Client: My target is a cupin domain-containing protein from Pseudomonas aeruginosa, possibly just one domain of it, and my binder is a nanobody.

Target sequence: FSTACYMVSMDDASEEFPTFAHPGTEFLHLLEGELIYRHGNQLYPMQAGDSLTFDGEVPHGPEKLVKVPIRLLSIMNYGAD

Starting nanobody: QVQLQESGGGLVQAGGSLRLSCAASGRTVRSLTMGWFRQAPGKEREFVAAILIYSGMTYDADSVKGRFAISRDNAKNTVYLQMNSLKPEDTAVYYCAAMEKNSFPFRESAYDYWGQGTQVTVSS

A model of the two together, with the target as the first chain:
Amino acid sequence: FSTACYMVSMDDASEEFPTFAHPGTEFLHLLEGELIYRHGNQLYPMQAGDSLTFDGEVPHGPEKLVKVPIRLLSIMNYGAD
Amino acid sequence: QVQLQESGGGLVQAGGSLRLSCAASGRTVRSLTMGWFRQAPGKEREFVAAILIYSGMTYDADSVKGRFAISRDNAKNTVYLQMNSLKPEDTAVYYCAAMEKNSFPFRESAYDYWGQGTQVTVSS
Repeated sequence: FSTACYMVSMDDASEEFPTFAHPGTEFLHLLEGELIYRHGNQLYPMQAGDSLTFDGEVPHGPEKLVKVPIRLLSIMNYGAD
Repeated sequence: QVQLQESGGGLVQAGGSLRLSCAASGRTVRSLTMGWFRQAPGKEREFVAAILIYSGMTYDADSVKGRFAISRDNAKNTVYLQMNSLKPEDTAVYYCAAMEKNSFPFRESAYDYWGQGTQVTVSS
């Protein structure tokens, strides 16, 4: 299995947010800012220091930016047990 | 259907800065996620950074965190890669790439369009 690590940044609100779906498990850790994150039909308010781990195959992505700038650490594990 | 033209590469001393540009032309340019990859001699091409069209979300590879910044000028359909604190290991051909689909920007196979590349050489 493999692990990918990226820094995700968002500033001022834009026209719309993408929805993602991919194989594997994703871990998000919010480093700065506040947002509401969607996974399937569930909404998760996040503030700095909060983390989520979820099934990447379920549609997911930012729902609303509450306090910018947003900095997220994104780690994806593909093929994990 | 989309053409990408990189510019701004060159020779720079370690610790210096460069800004790369990639102008997109053709149909559907407003609906593209755009990014940068690089290929050093003898190595596989690797993801550097991307900016998503809808949200302006940016993704940066861990190897360039804090040093490189991607941005977009929507009026010109141009993305930029600001490269600061350059190191000799940043020496590579830098490629601009674009994709029409709404998927993660890390993998080469996700990108539909590619530029010819621009050489960046960082001397010590």

How does it sit?

Consultant: All structures and binding effects here are computer predictions, with no laboratory measurement behind them. Numbering runs sequentially along each chain, without an antibody scheme.

The binder's Thr58 and Asp60 form backbone hydrogen bonds with Ser9 and Met7 in a target strand, while its Phe47 and Tyr59 rest on that strand's Tyr6 and Val8. In CDR2, Tyr54 and Ser55 hydrogen-bond to the target's Ser14 to Glu16 stretch, and Leu52 and Met57 meet its loop residues Pro18 and Phe20. From CDR3, Phe104 and Phe106 both reach target Met76.

Client: What does the binder mutation p.Tyr54Trp do?

Consultant: Predicted binding is about the same, so the starting design remains the running best. Tyrosine hydrogen-bonds to target Ser14 and Glu15 and lies against Glu16, whereas tryptophan only grazes Ser14 and Glu16. Those bonds appear dispensable.

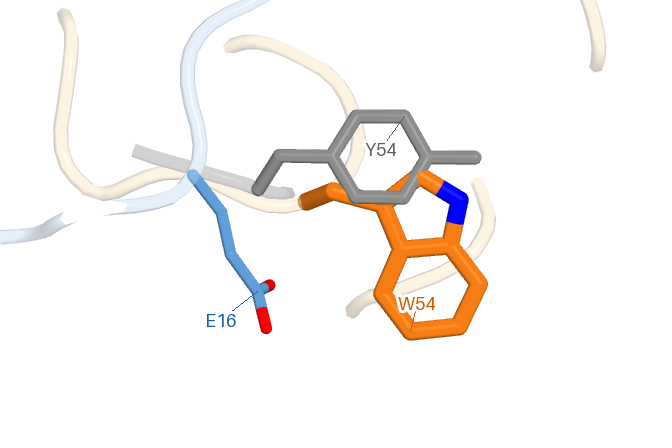
The p.Tyr54Trp site beside target Glu16, with the old side chain gray, the new one orange and target residues blue. In every panel, a dashed line is a polar contact in that particular model; the discussion ignores those that don't recur across predictions.

Client: What about p.Ser55Leu with p.Phe104Pro?

Consultant: Predicted binding is weaker, and both are dropped. Ser55 originally touches target Ser14, Glu16 and Phe17, and Phe104 covers target Phe20, His22 and Met76. The variant has no reliable placement, and neither mutation can be blamed individually.

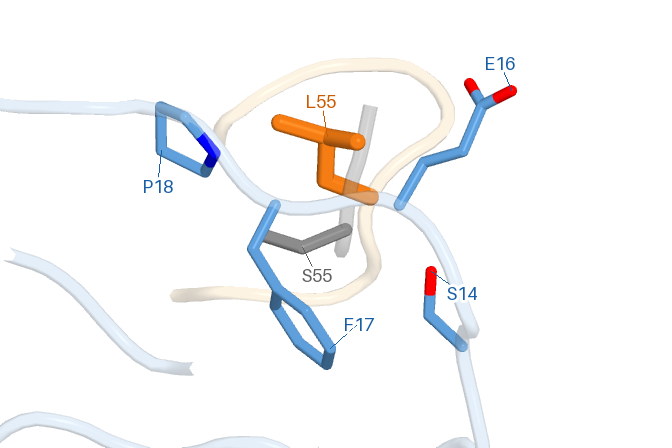
The p.Ser55Leu site with target Ser14, Glu16, Phe17 and Pro18.

Client: And p.Asn102His?

Consultant: This gives weaker predicted binding and is discarded. Asn102, in CDR3, leans on target Pro18. A bulkier ring may fit poorly there, but the modelled complex is too uncertain to tell.

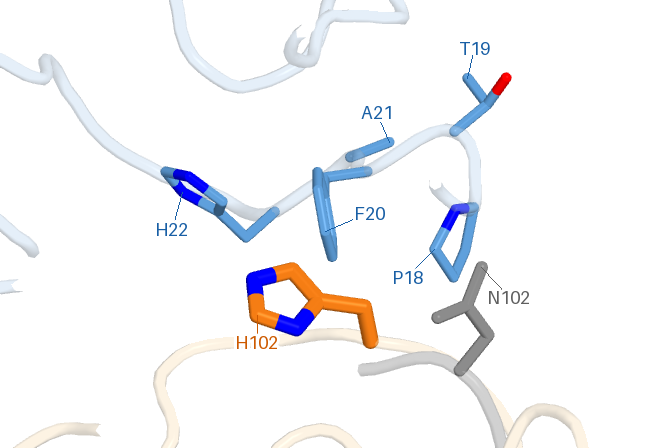
The p.Asn102His site near target Pro18 through His22.

Client: Suppose p.Met57Pro accompanies p.Phe104Pro?

Consultant: Predicted binding weakens, so the starting design stays. The binder's Met57 normally nestles among target Met10, Pro18, Phe20 and Pro62. Proline has less reach and restricts the backbone, but with two mutations and no trustworthy pose, the cause is unresolved.

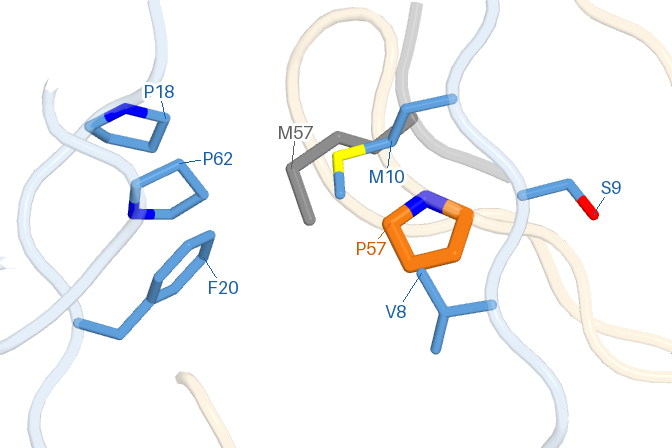
The p.Met57Pro site amid target Val8, Met10, Pro18, Phe20 and Pro62.

Client: How does p.Ser55Gly fare?

Consultant: Predicted binding is stronger, making this the running best. Serine's bonds to target Ser14 and Glu16 and its contact with Phe17 disappear, and glycine holds nothing steadily. However, the binder's Met57 gains target Val8. Glycine's flexibility may let CDR2 settle more comfortably.

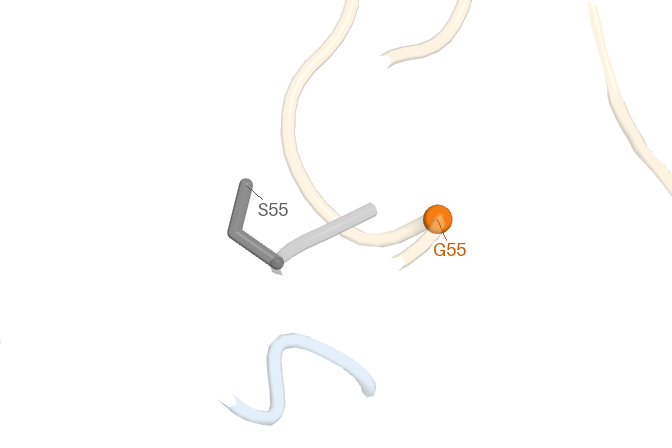
The p.Ser55Gly site, with the old binder laid onto the new pose and no target residue near enough to draw.

Client: What happens with p.Tyr59Trp?

Consultant: It strengthens predicted binding and joins Gly55 in the running best. Tyrosine lies against target Val8 alone, while tryptophan also reaches Tyr6, Phe20 and Met76. Its larger ring system probably fills this hydrophobic patch better.

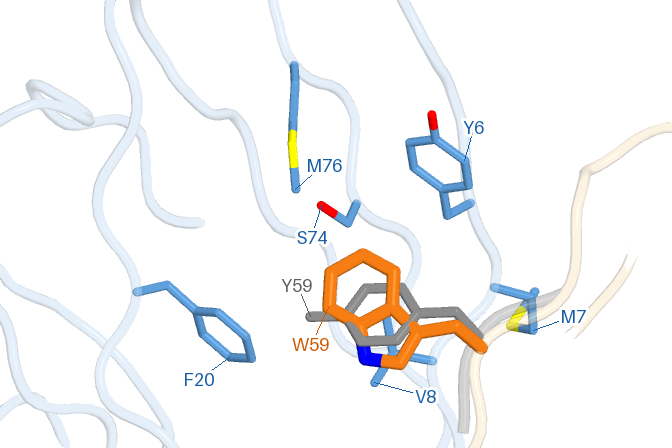
The p.Tyr59Trp site with target Tyr6, Val8, Phe20 and Met76.

Client: And p.Leu52Ile plus p.Ser103Asp?

Consultant: Predicted binding is much weaker, and neither is kept. Ile52 presses on target Pro18 and Phe20, which leucine only brushes in the running best. Asp103, like serine, skims target Phe20, and now Ala21 too. Meanwhile the binder's Trp59 loses target Met76, and its Phe104 loses target Phe20. Either branching or charge might disturb that packing.

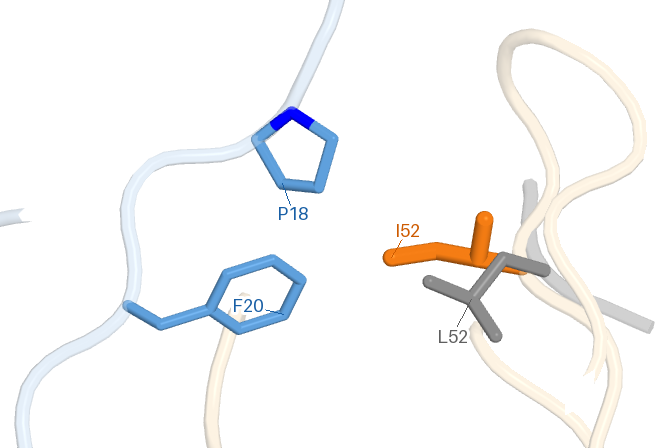
The p.Leu52Ile site facing target Pro18 and Phe20.

Client: What does p.Gly56Tyr give?

Consultant: Far weaker predicted binding, so glycine stays. Both residues lightly touch target Ser9, Met10, Asp11 and Ser14, with tyrosine adding Ala13. The binder's Lys65 also loses target Met7. The ring may be awkward here, though these contacts hardly explain so large a drop.

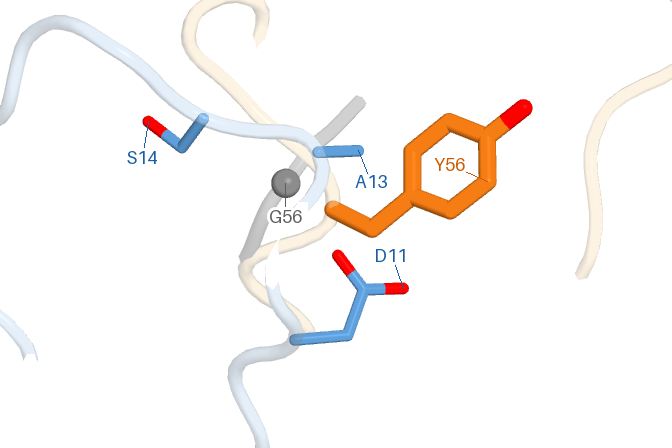
The p.Gly56Tyr site near target Asp11, Ala13 and Ser14.

Client: What about p.Trp59Leu?

Consultant: Predicted binding becomes much weaker, so tryptophan is retained. Leucine keeps target Val8 but gives up Tyr6, Phe20 and Met76, and the binder's Phe104 loses Met76 as well. Hydrophobicity alone seems insufficient without tryptophan's breadth.

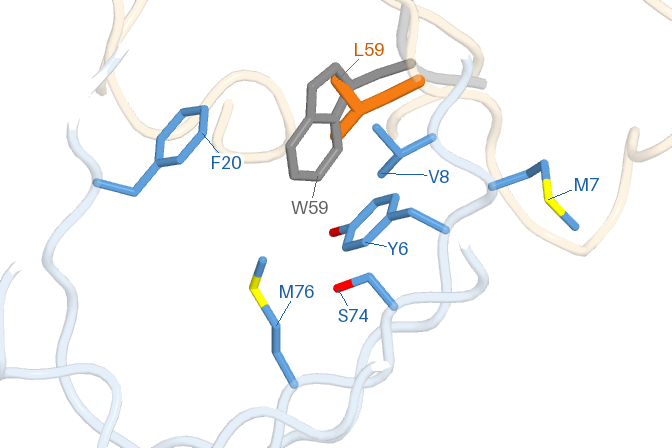
The p.Trp59Leu site with target Tyr6, Val8, Phe20 and Met76.

Client: And p.Tyr54Val?

Consultant: Predicted binding is weaker, leaving tyrosine in place. Both side chains rest against target Glu16, so the contacts offer no explanation. Since tryptophan is tolerated in the starting design, this position may prefer an aromatic ring.

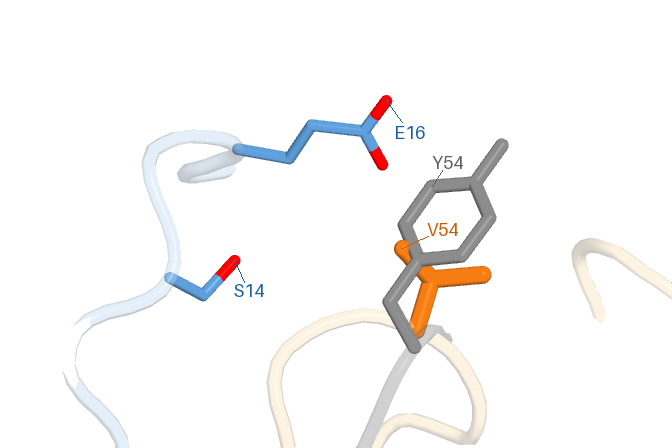
The p.Tyr54Val site beside target Ser14 and Glu16.

Client: How about p.Gly56Asn?

Consultant: Predicted binding is essentially unchanged, and the running best stands. Asparagine brushes target Ser9 and Asp12, replacing glycine's faint contacts. The binder's Lys65 again loses target Met7, so that loss alone is unlikely to explain the tyrosine result. Size seems more relevant.

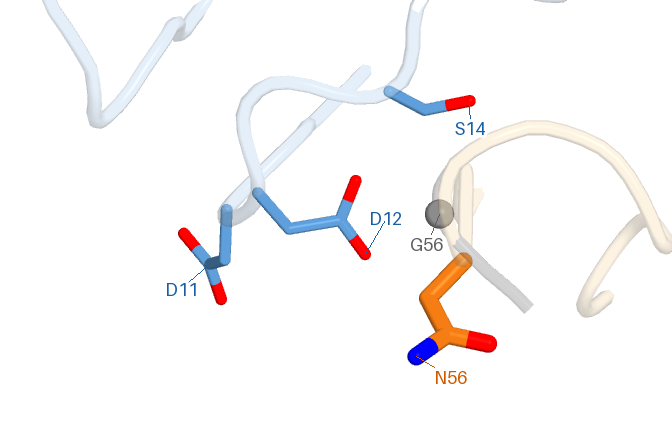
The p.Gly56Asn site near target Asp11, Asp12 and Ser14.

Client: What follows from p.Thr58His?

Consultant: Predicted binding is far weaker, and the mutation is set aside. Histidine preserves threonine's backbone bond to target Ser9 and adds packing against it, while the binder's Lys65 leaves target Met7. That does not account for such a decline.

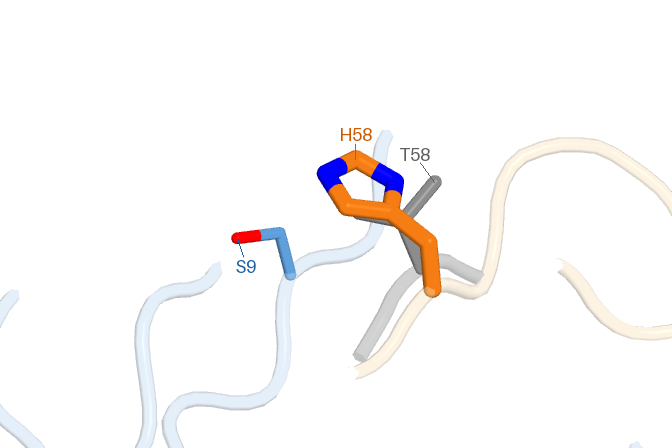
The p.Thr58His site against target Ser9.

Client: And p.Ser103Gln?

Consultant: It makes no real difference to predicted binding, so serine stays. Serine only skims target Phe20, and glutamine finds no lasting partner. Little seems to be at stake in this neutral polar swap.

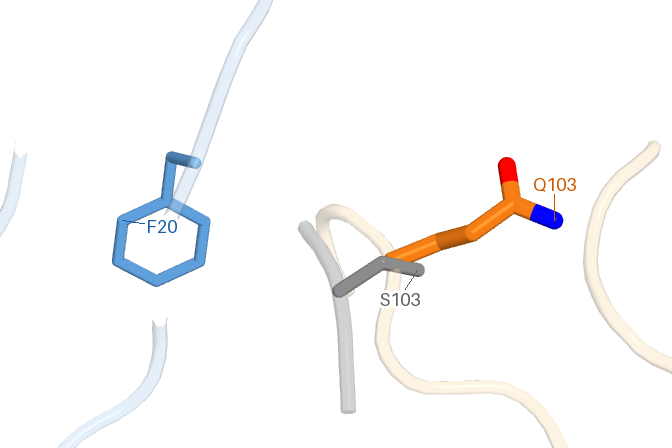
The p.Ser103Gln site near target Phe20.

Client: What does p.Phe104Pro do alone?

Consultant: Predicted binding is stronger, and proline enters the running best. Phenylalanine contacts target Phe20, Ala21, His22 and Met76, while proline keeps just Phe20 and His22. Next to the binder's Pro105, it may stiffen CDR3 in a useful shape. The earlier pairs containing it lack Gly55 and Trp59, so their outcomes could reflect either the partner mutation or the background.

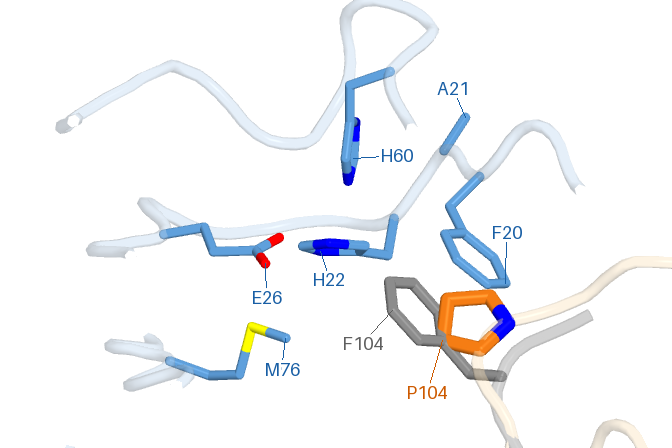
The p.Phe104Pro site with target Phe20, Ala21, His22 and Met76.

Client: What about p.Gly56Asn together with p.Thr58Arg?

Consultant: The pair makes predicted binding stronger, and both carry forward. Asn56 grazes target Ser9 and Asp12, as glycine does in this background. Arg58 keeps the backbone bond to target Ser9, packs against it and forms a salt bridge with target Asp11. Asparagine alone is neutral in an earlier background, which points toward arginine. Its reach and positive charge plausibly supply what histidine cannot.

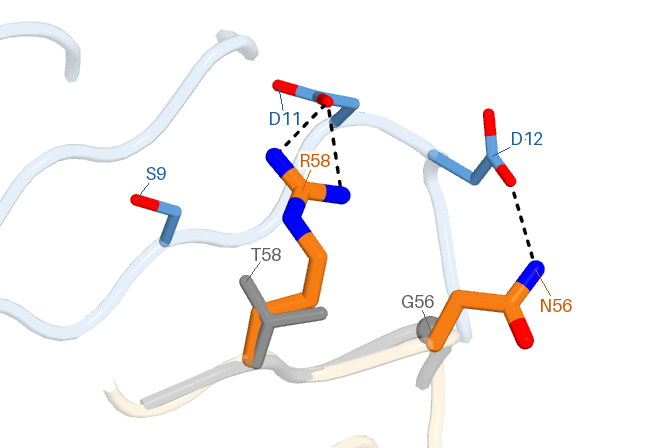
The p.Thr58Arg and p.Gly56Asn sites with target Ser9, Asp11 and Asp12.

Client: And p.Asn56Gly with p.Tyr111Phe?

Consultant: Predicted binding strengthens, so this becomes the running best. The restored Gly56 brushes target Ser9 but loses Asp12, and CDR3 position 111 has no stable target contact with either ring. The pose shifts: the binder's Met57, Pro104 and Pro105 gain target Phe17, Met76 and His22 respectively. Its Leu52 leaves target Phe20, and its Tyr54 leaves target Glu16 and Phe17. The benefit looks indirect and cannot be assigned to either mutation.

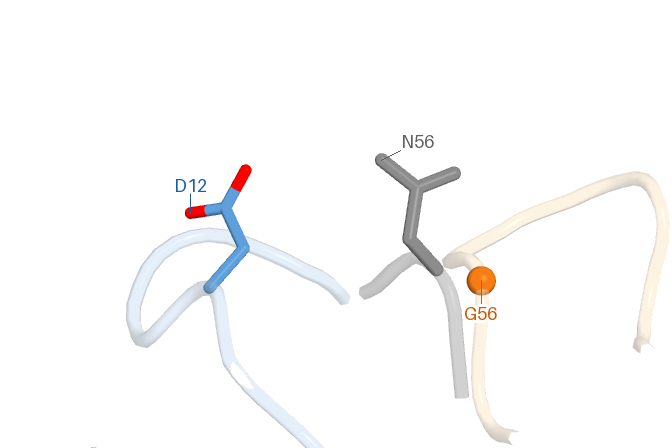
The p.Asn56Gly site near target Asp12.

Client: How do p.Gly55Lys and p.Ser103Ala fare together?

Consultant: Predicted binding is much weaker, so both are rejected. Glycine lightly touches target Glu15 and Phe17, while lysine grazes Glu15 and Glu16 without forming a salt bridge. Ala103 loosens serine's contact with target Phe20. The binder's Pro105 loses target His22 and Tyr78, and its Phe106 trades target Tyr6 for His22 and a backbone bond to Tyr78. Either mutation could drive this rearrangement.

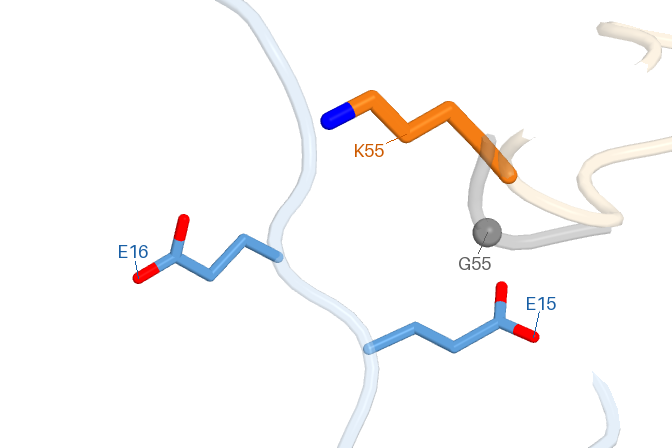
The p.Gly55Lys site beside target Glu15 and Glu16.

Client: Which design is best overall?

Consultant: The one carrying p.Ser55Gly, p.Thr58Arg, p.Tyr59Trp, p.Phe104Pro and p.Tyr111Phe. Its predicted binding is far stronger than the starting design's, and its interface is confidently modelled.

Final nanobody: QVQLQESGGGLVQAGGSLRLSCAASGRTVRSLTMGWFRQAPGKEREFVAAILIYGGMRWDADSVKGRFAISRDNAKNTVYLQMNSLKPEDTAVYYCAAMEKNSPPFRESAFDYWGQGTQVTVSS

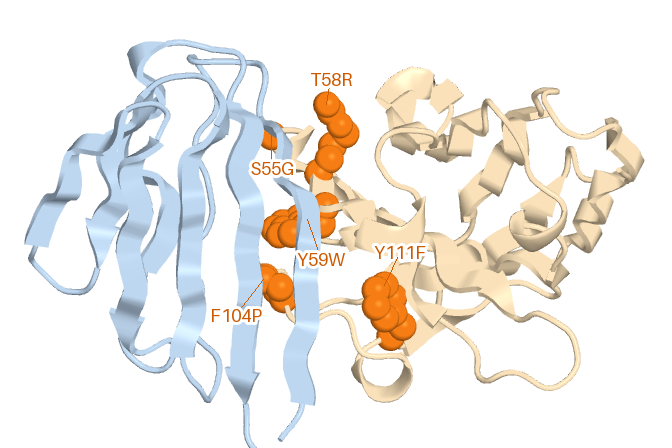
The whole final complex, with the target pale blue, the binder pale orange and side chains that differ from the start as orange spheres.

Client: So what does this target want from a binder?

Consultant: The predictions favor backbone pairing along its strand, with binder positions 58 and 60 bonding to target Ser9 and Met7, and broad hydrophobic cover alongside. The binder's Trp59 spans target Tyr6, Val8 and Phe20. Its Met57 covers target Val8, Met10, Phe17 and Phe20, its Leu52 meets target Pro18, and its Phe47 and Phe106 rest on target Tyr6.

In CDR3, they favor a compact proline at 104, which together with Pro105 covers target Phe20, His22, Met76 and Tyr78. At binder position 58, a long, positive side chain appears to suit target Asp11, despite the like charge of target Arg71 nearby. Glycine is favored at binder position 55, a small residue at 56, an aromatic at 54 and a neutral polar residue at 103.

The binder substitutions to avoid, on these predictions, are leucine at 59, tyrosine at 56, histidine at 58 or 102, and valine at 54. Added contacts alone are a poor guide, since some of these gain contacts yet weaken predicted binding.